# Nanobody substitutions against a Clostridium phosphate acyltransferase

The target is a Clostridium phosphate acyltransferase, possibly one domain of it: MDLMKSLWEKAKSDKKKIVLAEGEEERNIEGCSKILKNELAHMILIGNKEKINETAKKLNVSIDRAEIIDPQTSEKVSTNTKEFYELRKHKGVTMEKAEQIVKDPIYFATMMVKMKDADGLVSG

The starting nanobody, numbered sequentially along the chain: QVQLVESGGGSVQAGGSLRLSCAASGNTFSVLTMGWFRQGPGKEREGVASIRRSNGKTYYTDSVKGRFTISQDNAKNTIYLQMNSLKPEDTAMYFCAGLNYPSDDPVKTGDFDYWGRGTQVTVSS

The two are predicted to dock like this:
Amino acid sequence: MDLMKSLWEKAKSDKKKIVLAEGEEERNIEGCSKILKNELAHMILIGNKEKINETAKKLNVSIDRAEIIDPQTSEKVSTNTKEFYELRKHKGVTMEKAEQIVKDPIYFATMMVKMKDADGLVSG
Amino acid sequence: QVQLVESGGGSVQAGGSLRLSCAASGNTFSVLTMGWFRQGPGKEREGVASIRRSNGKTYYTDSVKGRFTISQDNAKNTIYLQMNSLKPEDTAMYFCAGLNYPSDDPVKTGDFDYWGRGTQVTVSS
Repeated sequence: MDLMKSLWEKAKSDKKKIVLAEGEEERNIEGCSKILKNELAHMILIGNKEKINETAKKLNVSIDRAEIIDPQTSEKVSTNTKEFYELRKHKGVTMEKAEQIVKDPIYFATMMVKMKDADGLVSG
Repeated sequence: QVQLVESGGGSVQAGGSLRLSCAASGNTFSVLTMGWFRQGPGKEREGVASIRRSNGKTYYTDSVKGRFTISQDNAKNTIYLQMNSLKPEDTAMYFCAGLNYPSDDPVKTGDFDYWGRGTQVTVSS
């Protein structure tokens, strides 16, 4: 049995939810399109929706089935900010600093995995 | 759950060099800043250097600037500390530490969440 074919069939039968922390990057958008086309995973792209869609159009690839979450405007920002602040306030972290940190795309994506909103994370 | 394992410590003559490594394992996706701290005989633990893993931004304490270089290999979840022009004052237990958020602030012991067991560096005159 071809190992690569076996791995693909396993992925298709049990799709995981994978978040791409740098969802505006061309390489990540291209990879996302290929994964979606082959039905290997559910995909989440972190970034600005308009920029991501413009880049996908420029690259002539489809990401229509991907979920796009903007950490700057996500409804999770309020909850994540409060949690971060409570854990760090004794060290002088302000609510304003906490908000800036939780909006960082990589930090936002790690919180999604921690909270089980995603099964895995790709960054870089 | 993040585990940090230091290596590369040892004894060296003043003026010599050593390279420390720290490999991270476990939930490494959550470690967004890493750094090196040290504790000399009878002294409090002090920050040496740190690196923000997403963009490679670094900080150094004044006493090591120009002599020590922190670097990273994110594919291996490893950071390094290249220590050149070593002085007897650099003798210490060196600890790797990790932080679960990106930080642009100076290296401070109290800010870090994960710690290794340390590796001894001894610099003889």

All structures are modelled, and binding effects are predicted from them rather than measured.

## CDR3 and CDR1

The first mutant carries P102V in CDR3. The starting nanobody has no reliable placement on the target, so Pro102 has no assignable partners. The mutant is a poorer predicted binder and is dropped. Its placement is also uncertain, leaving no contacts to explain the decline.

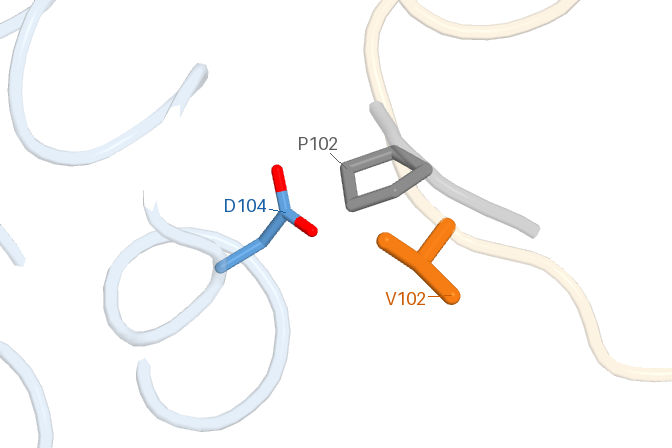
P102V near target Asp104, with the old binder laid onto the new pose, the old side chain gray, the new one orange and target residues blue. Only one of the repeated predictions is pictured each time, with dashes for its possible hydrogen bonds; the text goes by what most predictions agree on, which may be fewer bonds.

D111E lengthens an acidic CDR3 side chain whose partners are likewise unknown. Computed binding is about the same, and the starting sequence remains the working design. The model still cannot settle on a pose.

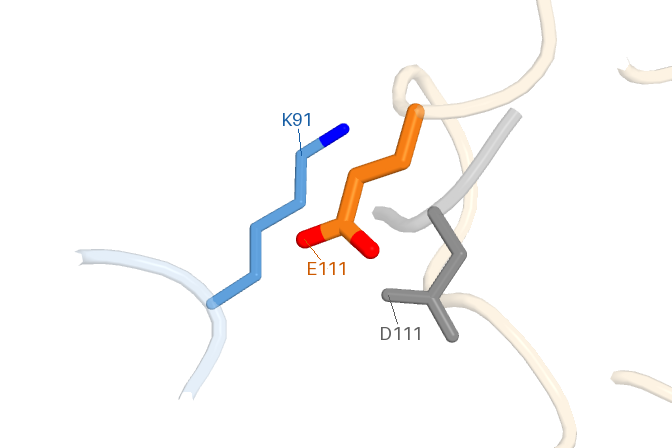
D111E beside target Lys91.

In CDR1, S30Y puts an aromatic ring in place of a serine with no defined contacts. Computed binding goes up, and Tyr30 is kept. A credible pose now emerges, with the ring against target Thr110 and Lys114. It probably covers a patch of this helix that serine is too small to fill.

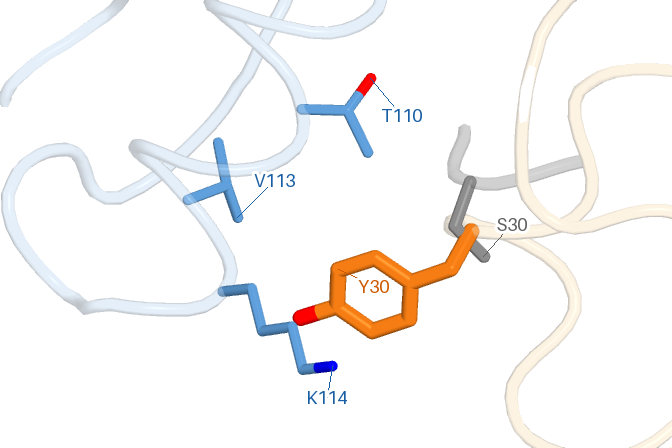
S30Y with target Thr110, Val113 and Lys114.

## CDR3 around target Arg88 and Tyr107

N100E replaces an asparagine that grazes target Arg88 and Tyr107. This mutant is a better predicted binder and becomes the working design. Glu100 brushes the same pair, plus target Lys114. A negative charge between two basic residues may help, though no salt bridge appears.

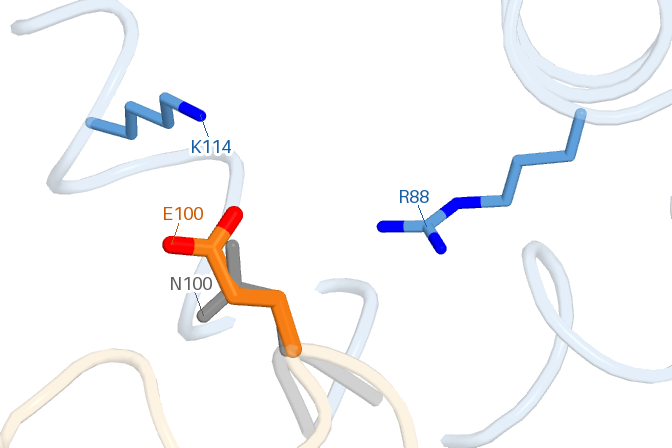
N100E with target Arg88 and Lys114.

P102G removes a proline that now rests against target Asp104 and Tyr107. Computed binding goes down sharply, so Pro102 stays. The pose becomes uncertain. Since valine also fared worse here, the proline ring may supply a backbone restraint as well as contact surface.

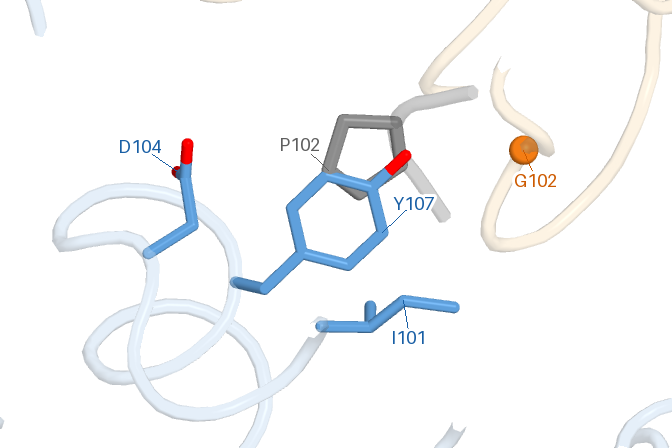
P102G with target Ile101, Asp104 and Tyr107.

L99G strips away a side chain that only skims target Arg88. By the model, the mutant is far less likely to bind, and it is set aside. It can no longer be placed reliably. So light a contact hardly explains this; Leu99 may instead support the shape of CDR3.

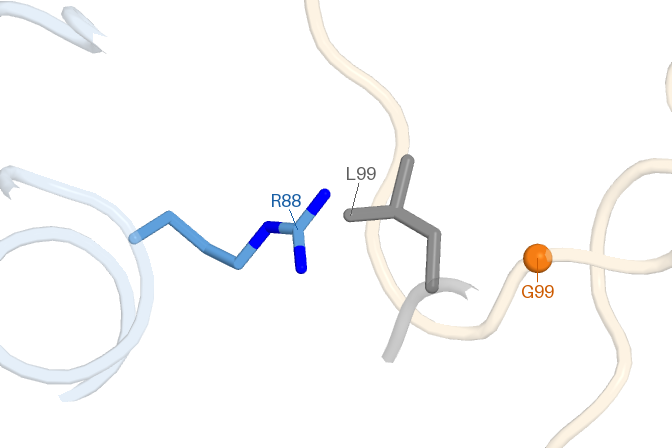
L99G beside target Arg88.

## CDR2 and the neighbouring loops

S54D and G110D arrive together. Binder Ser54, in CDR2, lies against target Ile106, while Gly110 in CDR3 just reaches target Lys91. The double mutant is more likely to bind, by the model, and both substitutions carry forward. Asp54 keeps the Ile106 contact despite sitting near the like charge of target Asp104, and Asp110 has no lasting partner. Binder Pro102 also gains contact with target Ile106. The loops may seat better, but neither substitution can be credited alone.

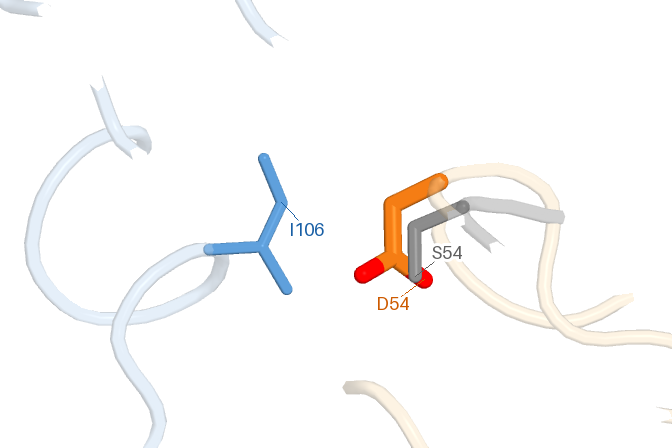
S54D beside target Ile106.

D54N neutralizes the aspartate that touches target Ile106 and lies near target Asp104. Computed binding holds about level, and the working design keeps Asp54. Asn54 still meets Ile106, but binder Pro102 no longer does. Either the charge matters little, or relief from repulsion offsets the lost packing.

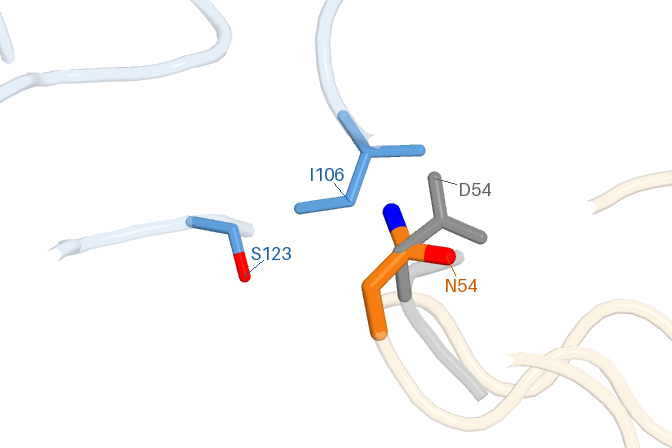
D54N with target Ile106 and Ser123.

## The hydrophobic centre and its charged rim

The next mutant combines L32I, D54T, Y101L and D110Q. Binder Leu32 contacts target Tyr107, Asp54 contacts target Ile106, and Asp110 has no regular partner. Binder Tyr101 nestles among target Phe84, Arg88, Ile101 and Tyr107. The result is a much poorer predicted binder and is discarded. No dependable pose remains. Losing the broad ring of Tyr101 is a plausible cause, but its effect is not isolated.

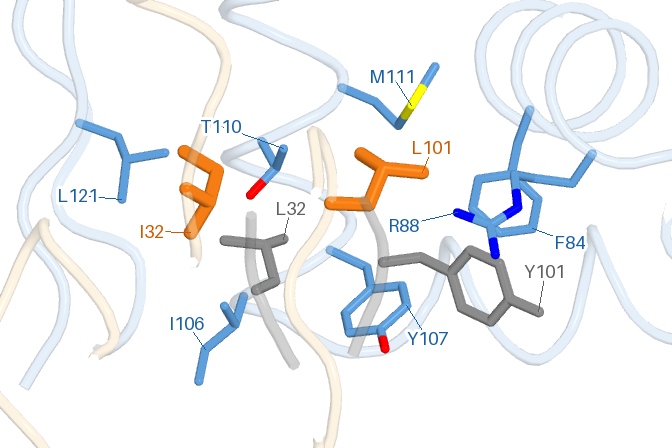
Y101L and L32I amid target residues including Phe84, Arg88, Ile106 and Tyr107.

F29W, R52Y, P102I and D113N span all three loops. Binder Phe29 sits on target Thr110, Val113 and Leu121, and Pro102 on target Asp104, Ile106 and Tyr107. Salt bridges join binder Arg52 to target Asp104, and binder Asp113 to target Arg88 and Lys91. Computed binding falls steeply, and nothing is kept. The model finds no convincing placement. Lost charge pairs, crowding by tryptophan and a looser CDR3 could each contribute.

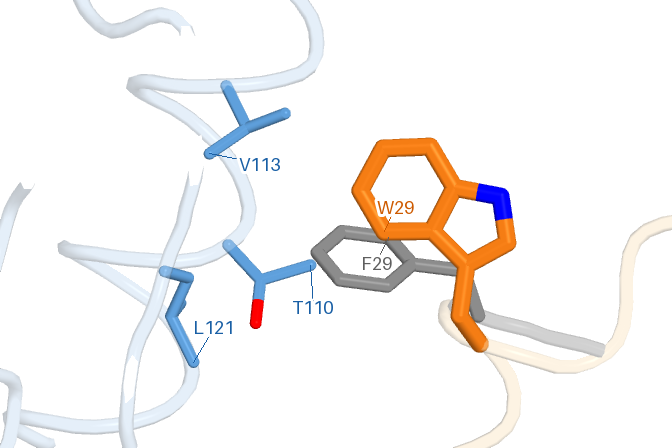
F29W, with the mutant laid onto the earlier design's pose, near target Thr110, Val113 and Leu121.

D113P alone replaces the aspartate that bridges to target Arg88 and Lys91. The model rates this mutant far less likely to bind, so Asp113 stays. Proline touches Arg88 but forms neither bridge. Binder Arg52 also loses its bridge to target Asp104, and binder Tyr101 comes off Arg88. The missing carboxylate probably matters, though proline may also distort the backbone.

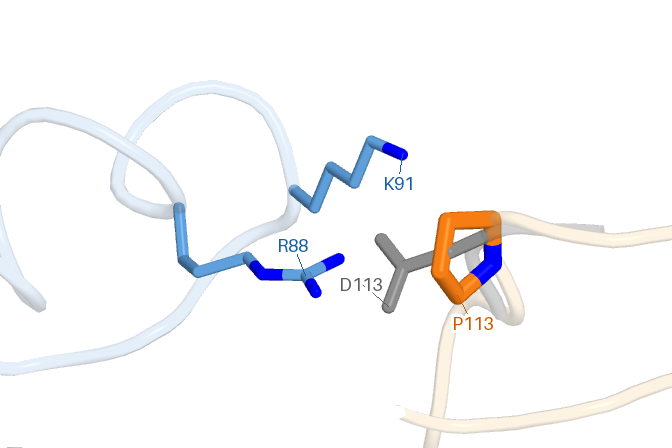
D113P with target Arg88 and Lys91.

Another mutant joins F29D, R52P, E100L and D111W. Binder Phe29 covers target Thr110, Val113 and Leu121, and Arg52 pairs with target Asp104. Glu100 lightly contacts target Arg88 and Tyr107, as Asp111 does target Lys91. It is a far poorer predicted binder, leaving the working design unchanged.

The nanobody shifts, with Asp29 only grazing the target and Pro52 making no consistent contact. Leu100 packs against target Leu87 and Thr110 and makes a backbone hydrogen bond to the latter, while Trp111 makes one to target Arg88. However, binder Leu32, Asp54 and Tyr101 lose their packing against target Tyr107, Ile106 and Phe84, respectively. The new contacts apparently cannot replace the old ones.

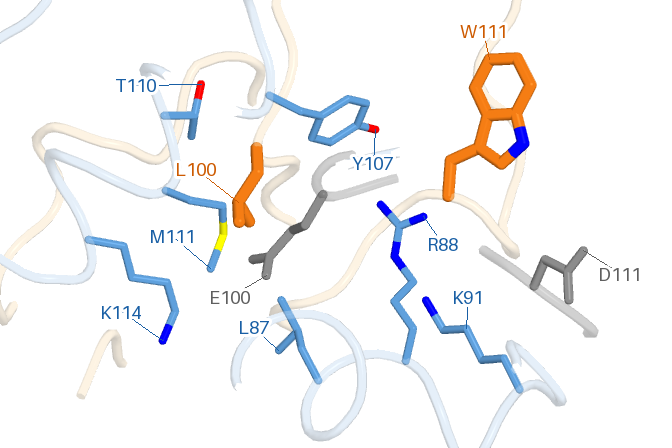
E100L and D111W among target residues including Leu87, Arg88, Lys91 and Thr110.

## Along the target helix from Ile106 to Lys114

Y30S reverts the tyrosine lying on target Thr110 and Lys114. Computed binding goes down, and Tyr30 is retained. Serine scarcely reaches Thr110. Binder Leu32 picks up target Ile106 and Thr110, but binder Arg52 loses its salt bridge and Pro102 its Ile106 contact. Together with the earlier S30Y, this suggests that the ring helps seat the nanobody.

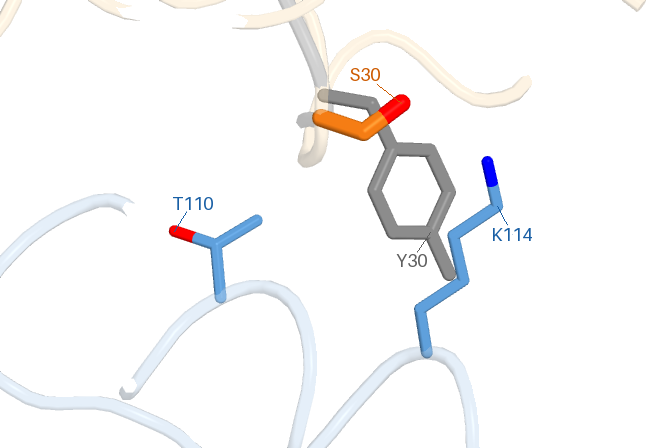
Y30S with target Thr110 and Lys114.

L32G removes the CDR1 side chain resting on target Tyr107. This makes a much poorer predicted binder, which is dropped. Gly32 has no stable contact, and a new salt bridge from binder Asp105 to target Lys97 does not compensate. Leucine likely provides hydrophobic filling and may also brace the loop.

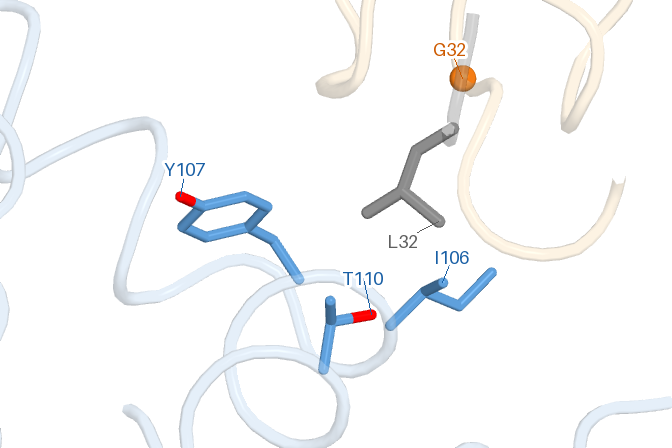
L32G with target Ile106, Tyr107 and Thr110.

Y30S, D54S and D110G restore starting residues, alongside E100D. Beforehand, Tyr30 covers target Thr110 and Lys114, Asp54 meets target Ile106, Glu100 skims target Arg88 and Tyr107, and Asp110 is unpartnered. Computed binding drops a long way, and the set is rejected. Ser54 keeps Ile106, while Ser30, Asp100 and Gly110 make only faint contacts. Binder Asp111 gains a backbone hydrogen bond to target Lys91, but Pro102 loses Ile106. The decline exceeds that of Y30S alone, suggesting that the other substitutions add to the cost.

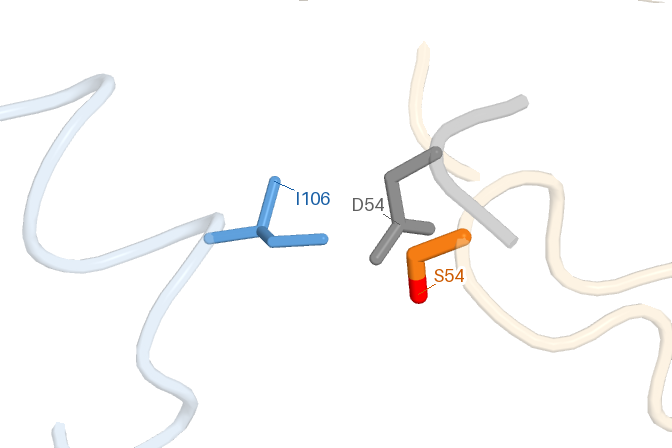
D54S beside target Ile106.

Y30R and D113Y replace the ring on target Thr110 and Lys114 and the acid paired with target Arg88 and Lys91. By the model, binding is far less likely, and neither is adopted. The pose is unresolved. Arginine may be repelled by Lys114, and tyrosine cannot replace the salt bridges, but the two effects cannot be separated.

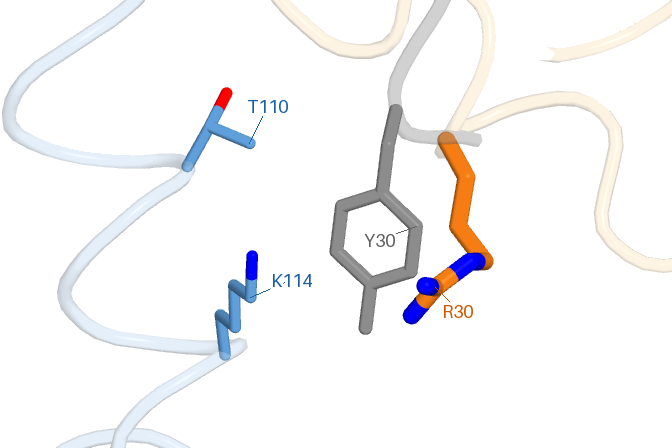
Y30R with target Thr110 and Lys114.

## CDR3 near target Lys91 and Lys97

D105E, P106E, V107P and D111E rework a stretch of CDR3. Asp105, Pro106 and Val107 have no persistent target contacts, and Asp111 only brushes target Lys91. Computed binding goes up, and all four substitutions enter the working design.

Glu105 and Glu111 both form salt bridges to target Lys97, and Glu111 adds a backbone hydrogen bond to target Arg88. Binder Glu106 and Pro107 remain unpartnered. The longer acids probably reach the lysine more easily, perhaps helped by a reshaped loop. D111E alone changed little in the starting nanobody, so any benefit from it seems to depend on context.

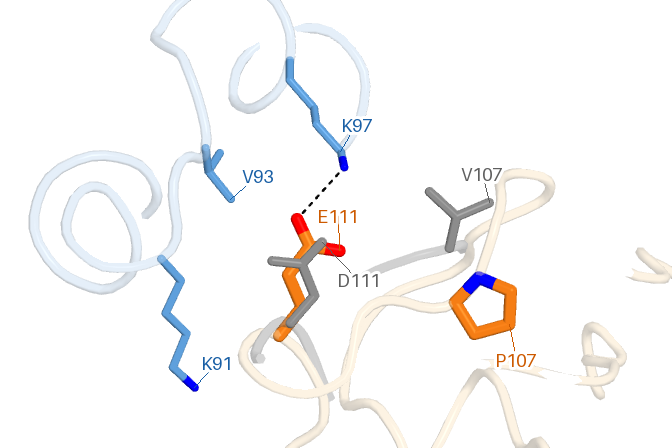
D111E and V107P with target Lys91, Val93 and Lys97.

## The whole interface

This last mutant is the best design overall, a far better predicted binder than the start, with a confidently modelled interface. It carries S30Y, S54D, N100E, D105E, P106E, V107P, G110D and D111E.

Its sequence: QVQLVESGGGSVQAGGSLRLSCAASGNTFYVLTMGWFRQGPGKEREGVASIRRDNGKTYYTDSVKGRFTISQDNAKNTIYLQMNSLKPEDTAMYFCAGLEYPSDEEPKTDEFDYWGRGTQVTVSS

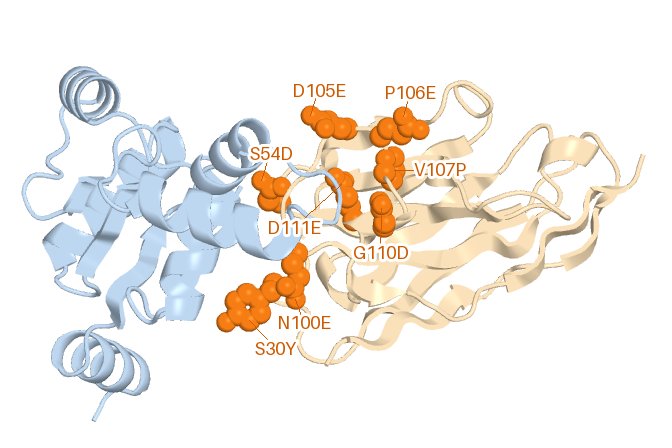
The final complex, with the target pale blue, the binder pale orange and side chains that differ from the start as orange spheres.

The predictions favor a centre of aromatic and hydrophobic side chains. In CDR1, that means Phe29 on target Thr110, Val113 and Leu121, Tyr30 on target Thr110 and Lys114, and Leu32 on target Tyr107 and Thr110. In CDR3, it means Tyr101 among target Phe84, Arg88, Ile101 and Tyr107, followed by a rigid Pro102, with Leu99 as a likely support. Single substitutions back binder positions 30, 32, 99 and 102, whereas the case for 29 and 101 rests on contacts and combined mutants.

Around that centre, the model prefers complementary charges: binder Arg52 for target Asp104, binder Asp113 for target Arg88 and Lys91, and binder Glu105 and Glu111 for target Lys97. Glutamate is also favored over asparagine at binder position 100, while position 54 accepts aspartate or asparagine about equally. The predictions argue against glycine at binder positions 32, 99 and 102, against shrinking Tyr30 to serine or turning Asp113 into proline, and against combinations that give up the central rings or salt bridges, even when new contacts form elsewhere.